Designing a nanobody against FAM136A

The target is the protein FAM136A from Delphacidae, the planthopper family, and the sequence used here may be just one domain of it.

Target sequence: MDKATHELEEAIKKVEEDLDRKYLRRLHGEMYSCAARCCGRTGDSIQQVRDCVDGCRKPVDAAWDDVENEITVFQLNLSTCLMDCGQTIRKVHSANSPNGPTAENMANYDKEMMDCAGKCLQRMLKAVPDMQRRMSKTLEKVTISKK

The site is helical, with nonpolar residues such as I12, W64, I71 and L76 lying among acidic ones (E9, E16, D65, E68) and neutral polar ones (N69, T72, Q75, S79). The binder is a nanobody, numbered sequentially along its chain and not by an antibody convention.

Starting binder: DVQLVESGGGLVQAGGSLRVSCAASGRTSGIRAMGWFRQAPGKEREFVAAILKKSGNTYYADSVKGRFTISRDSAKNTVYLQMNSLKPEDTAVYYCAALVPRDPGRSIFSLAVMYWGQGTQVTVSS

Folding the sequences together gives this model.
């Protein structure tokens, strides 16, 4: 169980590192260059400069919000799967243990919980490459263009 | 910690409408998404709808699309589920849920924990 959770955490960390290496460092560099040009507008008002800087940030922020949505839905699906394990197995275990828990009943319960949770983690691991691909496509589309 | 309090459940005739609400309190700044699940007697808890706190994007189970609408207040700490065209199969305990990353200040990619309300009963009579 801890090993499967660690594998999922490592897969997610690799996604974060990949997005940073391929897209985010360049996008942040372009965004900061854009903002630096805004700040050079010595004739503009405070609000005009802030609006200019916000315009530099907006495309990157919007794409990053979409990435955040993807990971949030992924985490919701994992949590839902794990919740379903606990409720289903607990209901069956209670029905099969009318006189209370025994060492054998608890060992079977634990095994069924570990098997079910393992299936959840494996399913989510299998979903990581598609999620990463969608996140990558979102970041590829970002344009911080000045006319 | 996050506390979730549902309200607005009740009895309604088929074809009717009902609105449930959920207020979040406590350490709400880390909430990434809020939503609704439901559990009918003898069934597993199932996803109904979610709204992402930052974007406001909404997601629905196929069984409720077009009939249910999730929304939020301007402070983004209260969510609503408007349930229209209710059917007897919509009868369930409706649970509010909040998804909170374990380390929200470090990475959006950290694994999350789901917090649950105590549930509110919705009964749709035929």
């Amino acid at each position: 169980m801890d090993k499967a959770t660690h594998e999922l955490e490592e897969a997610i960390k690799k996604v974060e590192e990949d997005l940073d290496r391929k897209y985010l460092r360049r996008l942040h560099g372009e965004m900061y260059s854009c903002a630096a040009r805004c700040c050079g507008r010595t004739g503009d008002s405070i609000q005009q400069v802030r609006d200019c800087v916000d315009g530099c940030r907006k495309p990157v922020d919007a794409a990053w919000d979409d990435v955040e949505n993807e990971i949030t839905v992924f985490q919701l699906n994992l949590s839902t799967c794990l919740m379903d394990c606990g409720q289903t197995i607990r209901k069956v275990h209670s029905a099969n243990s009318p006189n209370g828990p025994t060492a054998e009943n608890m060992a079977n319960y634990d095994k069924e919980m570990m098997d079910c949770a393992g299936k959840c983690l494996q399913r989510m691991l299998k979903a990581v490459p598609d999620m990463q691909r969608r996140m990558s496509k979102t970041l590829e589309k970002v344009t911080i263009s000045k006319k | 910690d996050v506390q979730l309090v549902e309200s607005g459940g009740g009895l309604v005739q088929a074809g009717g409408s009902l609105r449930v609400s959920c207020a979040a309190s406590g350490r709400t700044s880390g909430i990434r998404a809020m939503g609704w699940f439901r559990q009918a007697p003898g069934k597993e808890r199932e996803f109904v709808a979610a709204i992402l706190k930052k974007s406001g994007n909404t997601y629905y189970a196929d069984s409720v699309k077009g009939r249910f609408t999730i929304s939020r207040d301007s402070a983004k700490n209260t969510v609503y589920l408007q349930m229209n065209s209710l059917k007897p199969e919509d009868t369930a305990v409706y649970y509010c849920a909040a998804l909170v990353p374990r380390d929200p200040g470090r990475s959006i990619f950290s694994l999350a924990v789901m917090y649950w309300g105590q549930g509110t009963q919705v009964t749709v009579s035929s």

All structures and binding effects described here are inferred by computation, not observed. Each design is made from, and compared with, the best one so far, which we call the working design.

We begin with M114N, a predicted impairment to binding. The binder's M114, in the CDR3 loop, packs against the target's S79. Asparagine keeps that contact and adds a hydrogen bond to the serine. A surface hydrogen bond replaces bonds to water, so it may not repay the loss of a nonpolar side chain. Methionine stays.

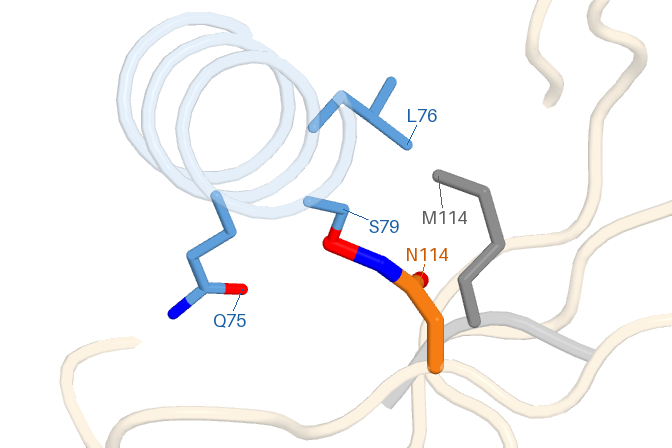
M114N near the target's Q75, L76 and S79, with the old side chain in gray, the new one in orange and target residues in blue. These views use one predicted model apiece and draw its polar contacts as dashes; only those that persist from model to model count as bonds in the text.

With S107R/M114D installed, the binder is predicted to be far inferior. In the working design, S107 of CDR3 hydrogen bonds to the target's E16, and M114 rests on S79. Arginine near a glutamate sounds attractive, but the variant cannot be placed on the target with confidence. We have no new contacts to read and cannot divide the blame. Both changes are dropped.

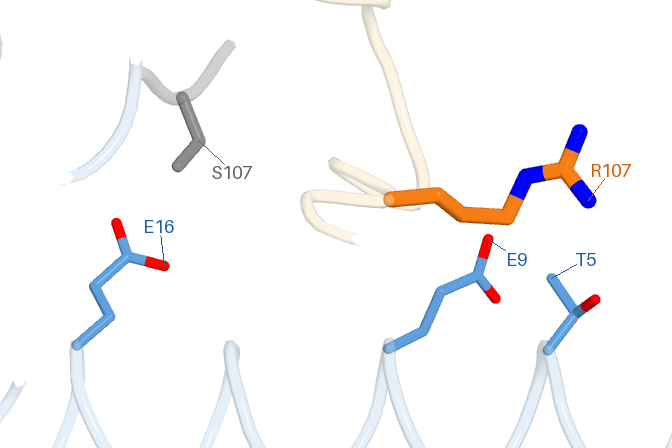
S107R laid onto the earlier design's pose, with the target's T5, E9 and E16.

Think of L99M/S110K, both in CDR3, as a predicted downgrade. The binder's L99 lies against the target's T72, Q75 and L76, and methionine gives up T72. Position 110 bonds to Q75 through its backbone, which lysine does too. Neighboring residues gain contacts with V67 and Q75, but the binder's F109 loses the target's I71. Branched leucine may fit better than flexible methionine, though the changes are not tested separately. Neither is kept.

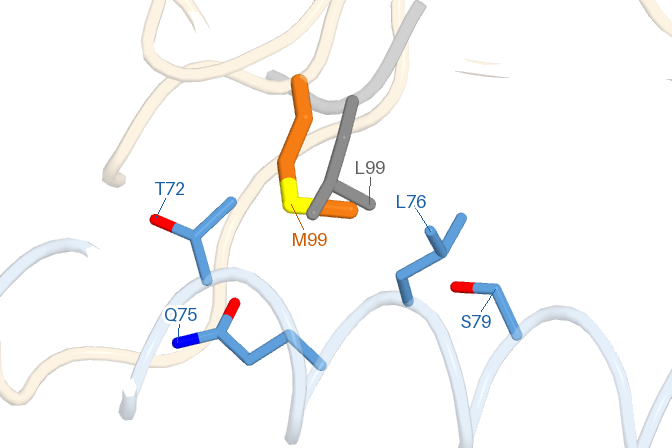
L99M with the target's T72, Q75, L76 and S79.

The binder is next changed by N57T, and the expected result is no net effect on binding. Asparagine at this CDR2 position only grazes the target's N69, and so does threonine. There seems to be little to gain or lose in this pose, and the working design stands.

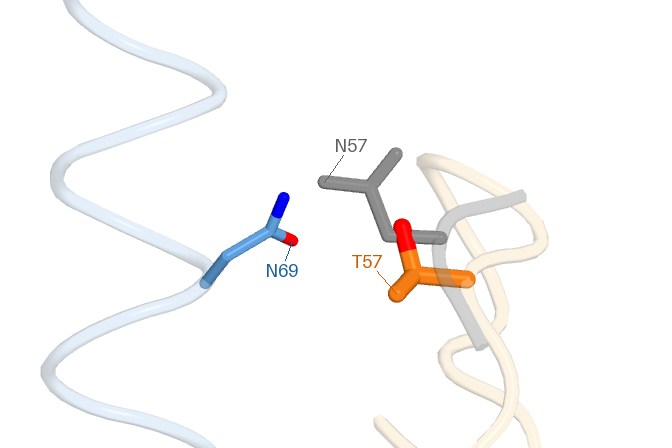
N57T beside the target's N69.

Introducing M114R decreases the predicted affinity. Arginine trades methionine's packing on the target's S79 for a hydrogen bond to it, while the binder's F109 picks up V15. As with asparagine, a bond to S79 brings no net benefit, perhaps because a sizable polar group is costly to strip of water here. The change is discarded.

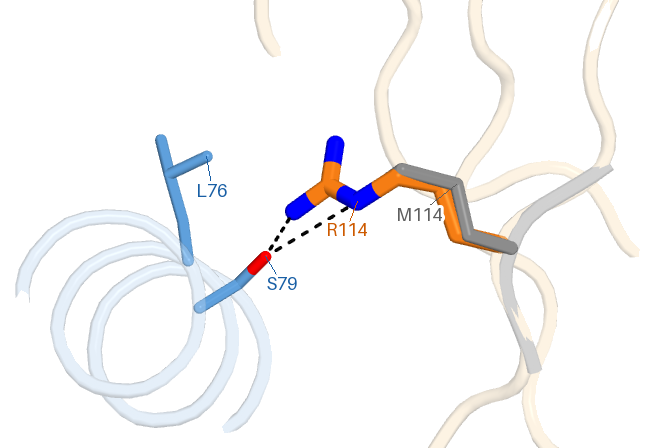
M114R with the target's L76 and S79, the old binder laid onto the new pose.

After F109N, the binder is predicted to bind more loosely. The phenylalanine, in CDR3, nestles among the target's I12, E16, L19, W64, I71 and M135, while asparagine only brushes I12. The binder's I108 gains contact with E16, and its K54 loses a salt bridge to E68. A small amide presumably cannot cover this mostly oily patch as an aromatic ring does, so F109 remains.

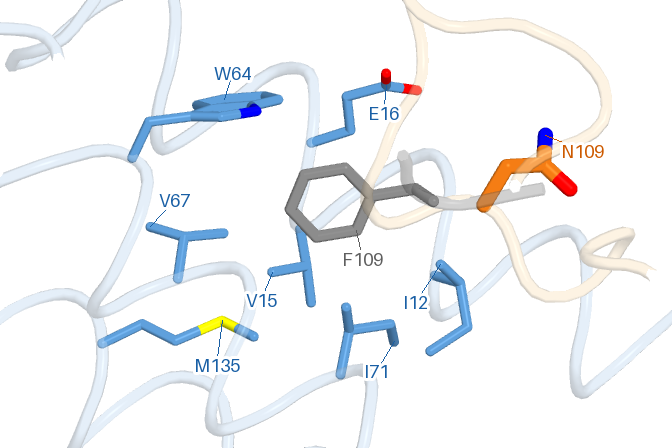
F109N with the target's I12, V15, E16, W64, V67, I71 and M135.

Next comes A50P, a probable wash. Alanine, in CDR2, hardly reaches the target's L76, whereas proline packs against it. The nonpolar pairing is sensible, but the contacts do not explain why it yields nothing. Alanine is retained.

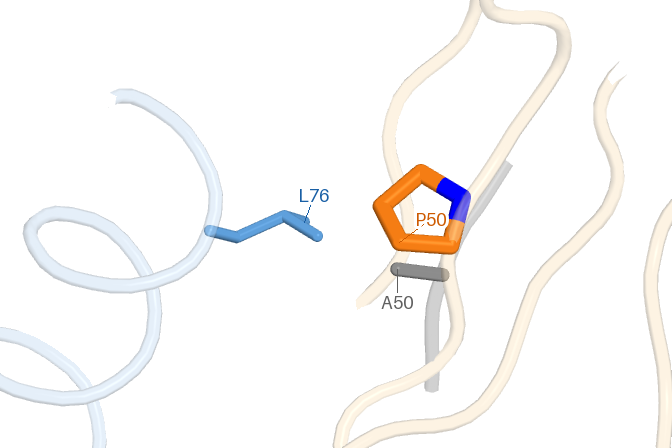
A50P beside the target's L76.

With L99I/I108Y installed, we expect an inferior binder. Isoleucine at 99 holds on to the target's L76 but loses T72 and Q75. Tyrosine at 108, in CDR3, keeps isoleucine's packing on W64 and E68 and adds a hydrogen bond to E68. Meanwhile the binder's R32 loses its salt bridge to that glutamate, and F109 gains V15 but lets go of W64. Poorer reach at 99 or crowding at 108 could be responsible. Neither change goes forward.

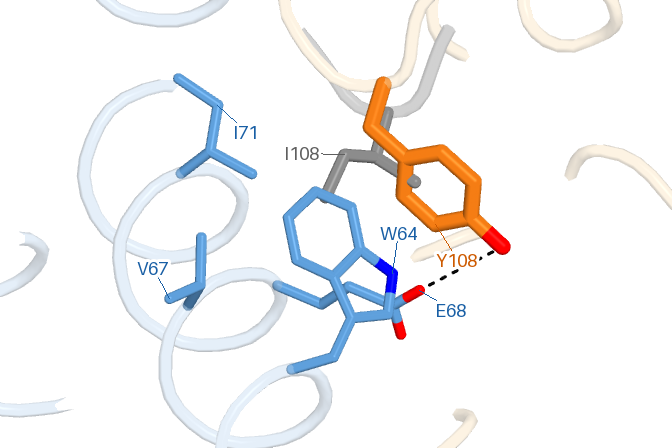
I108Y with the target's W64, V67, E68 and I71.

Think of N57S/S110T/A112S as a predicted upgrade. Serine at 57 still only grazes the target's N69, and threonine at 110 preserves the backbone bond to Q75. Serine at 112, in CDR3, packs on Q75 as alanine does and also hydrogen bonds to it. The binder's I108 gains a backbone bond to Q75 while leaving W64, and F109 and L111 reach V15 and L8 respectively. A glutamine amide can both donate and accept hydrogen bonds, so a fuller network around Q75 is a plausible cause, although no single change can be credited. This becomes the working design.

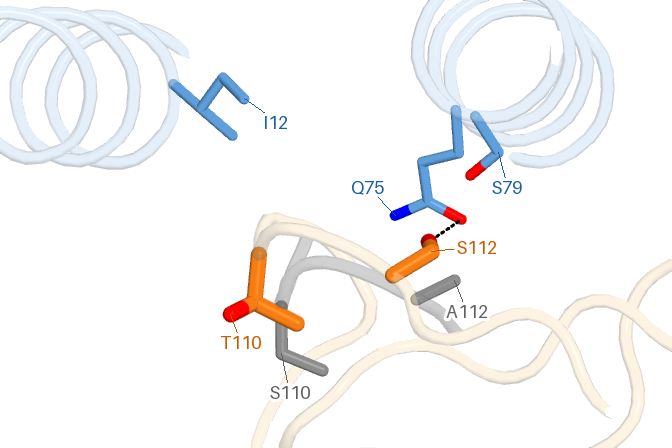
A112S and S110T with the target's I12, Q75 and S79.

The binder is now changed by M114G, and what follows is a modelled enhancement of binding. In the current working design, M114 makes only glancing contact with the target's L76 and S79, and glycine merely skims S79. The pose shifts. The binder's R32 gains a hydrogen bond to T72, and its framework residues F37 and R45 settle on L76 and T80. In exchange, F37 leaves M83, K54 loses its salt bridge to E68, and S55 loses its bond to N69. Removing the side chain may let the binder seat itself better, an option that asparagine and arginine do not offer. G114 joins the working design.

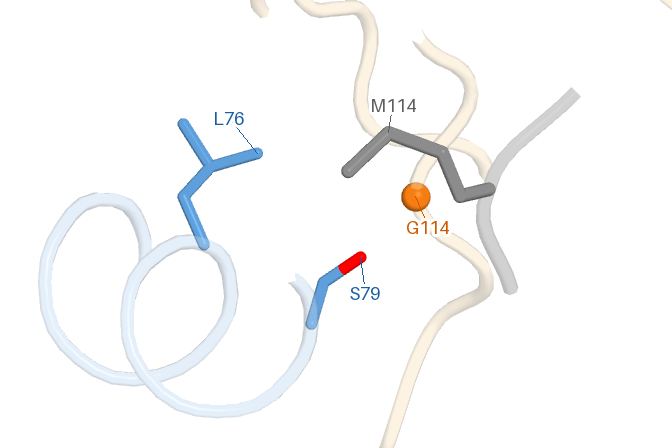
M114G with the target's L76 and S79.

Introducing L52N/I108P increases the computed affinity. At this stage L52, in CDR2, lies on the target's D65, E68 and N69, a polar surface for a leucine. Asparagine stays against E68 and hydrogen bonds to N69 and T72. Proline at 108 keeps isoleucine's contacts with W64 and E68, gives up I71, and has a backbone bond to Q75. The binder's S55 switches its bond from D65 to E68, T58 gains a backbone bond to N69, and F37 gains T80, while R32 loses its salt bridge to E68 and F109 loses L19. Better polar matching and a stiffer CDR3 may each contribute. Both changes enter the working design.

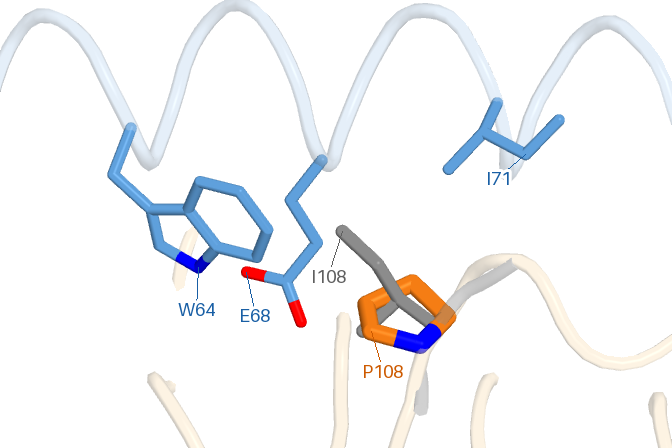
I108P with the target's W64, E68 and I71.

After S107L, the binder is expected to hold the target less tightly. Serine's hydroxyl bonds to the target's E16, whereas leucine cannot do so and finds no stable contact. The binder's R106 takes up a salt bridge with E16, and F109 and L111 gain L19 and L8. However, P108 loses E68 and its backbone bond to Q75, and F109 loses V67. The small serine seems to help hold the loop in place, and it stays.

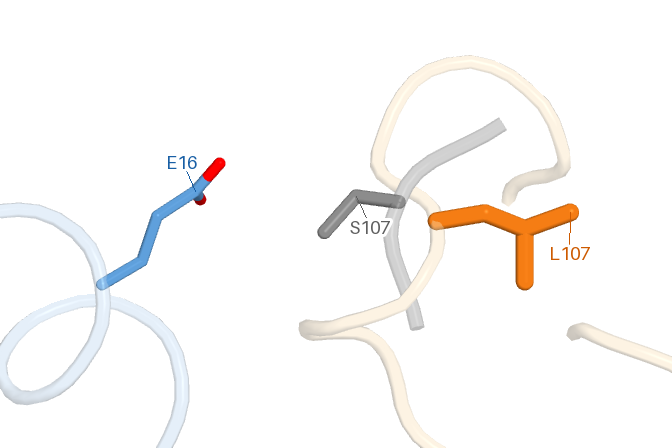
S107L beside the target's E16.

Now consider S57K, a probable impairment and a large one. The binder's S57 by now packs on the target's D65 and hydrogen bonds to N69. Lysine keeps the packing, but loses the bond and forms no salt bridge despite the acids nearby. N52 loses its own bond to N69 and swaps packing on E68 for a hydrogen bond, and the framework's F47 comes off V73. A position that tolerates threonine in the earlier pose now appears too closely engaged for a long, charged side chain. We keep serine.

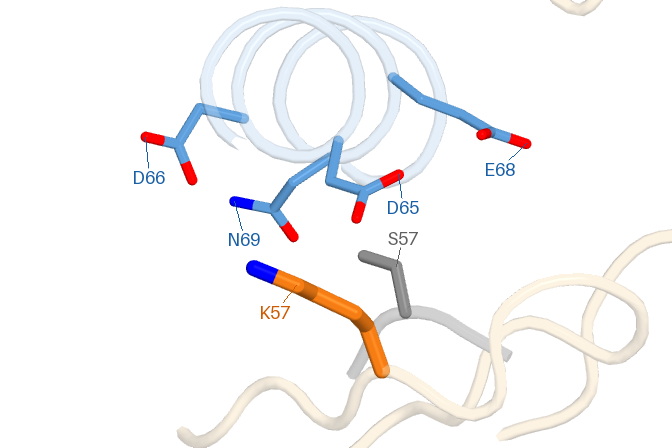
S57K with the target's D65, D66, E68 and N69.

With R32Y/L99I/G114S installed, the binder is expected to prove much inferior. In CDR1, tyrosine at 32 bonds to the target's E68 in place of arginine's bond to T72. Isoleucine at 99 again loses Q75, and serine at 114 adds a bond to S79. The binder's N52 gives up its bonds to N69 and T72 and bonds to E68 instead of packing on it. R102 gains a salt bridge to E9 and F109 regains L19, but these apparently cannot offset the disruption around N69 and T72. The responsible change is not isolated, and none is kept.

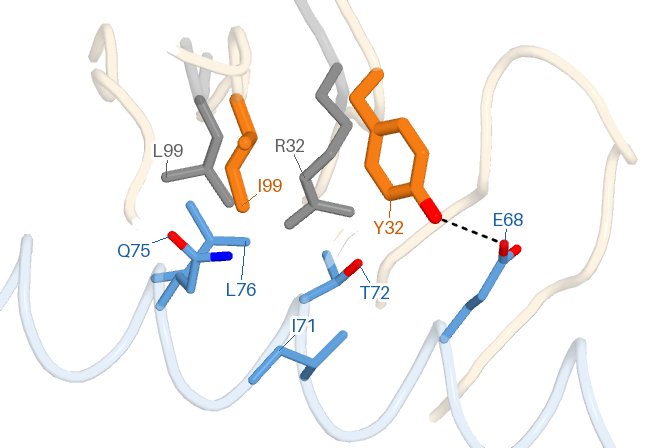
L99I and R32Y with the target's E68, I71, T72, Q75 and L76.

Think of N52E/L99Y/F109L as a severe predicted downgrade. No reliable pose emerges, so we can reason only from the old contacts. Glutamate at 52 would bring negative charge beside the target's E68, tyrosine at 99 might crowd T72, Q75 and L76, and leucine at 109 would offer less surface to the patch around I12 and W64. Any of these could matter, and all are dropped.

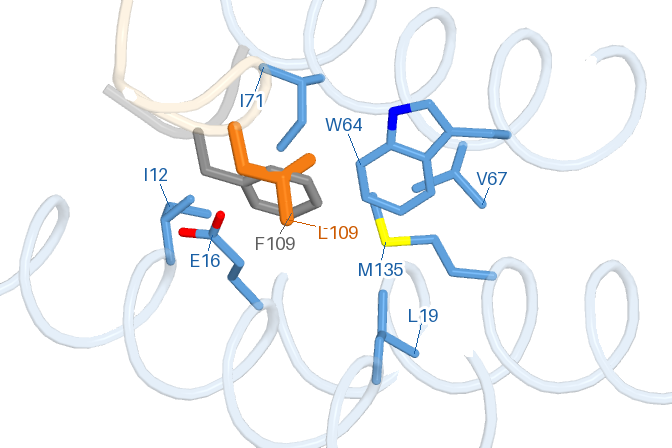
F109L with the target's I12, E16, L19, W64, V67, I71 and M135.

The best design overall therefore carries L52N/N57S/I108P/S110T/A112S/M114G. It is predicted to bind far better than the starting binder, with a confidently modelled interface.

Final binder: DVQLVESGGGLVQAGGSLRVSCAASGRTSGIRAMGWFRQAPGKEREFVAAINKKSGSTYYADSVKGRFTISRDSAKNTVYLQMNSLKPEDTAVYYCAALVPRDPGRSPFTLSVGYWGQGTQVTVSS

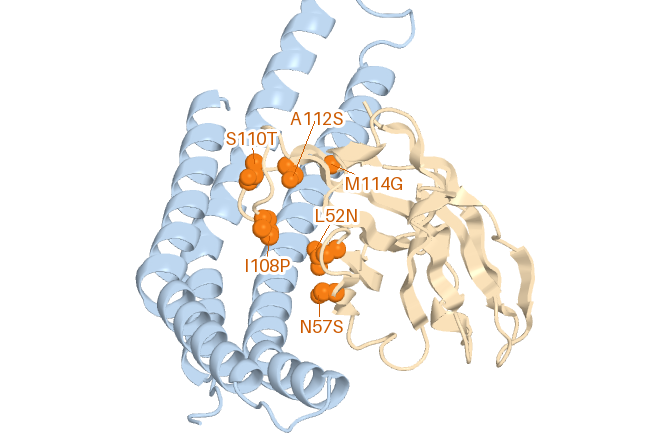
The whole final complex, with the target in pale blue, the binder in pale orange and side chains that differ from the start as orange spheres.

What does this target want? The predictions favor a large nonpolar side chain, phenylalanine, at binder position 109, against the target's I12, V15, W64, V67, I71 and M135. They favor leucine at 99, spanning T72, Q75 and L76, although its replacements are tried only alongside other changes. In the favored pose, P108, T110 and S112 present backbone to the target's Q75, and S107 offers a hydroxyl to E16. Small, neutral polar residues at 52, 55 and 57 meet the target's E68, N69 and T72, with R32 also bonding to T72. Glycine is preferred at 114, and the framework's F37, R45, F47 and W116 cover the stretch from V73 to M83.

The predictions argue against a small polar residue at 109, leucine at 107, lysine at 57, and polar side chains at 114 that reach for S79. On this acidic surface, they favor short side chains that preserve the existing hydrogen bonds over added positive charge.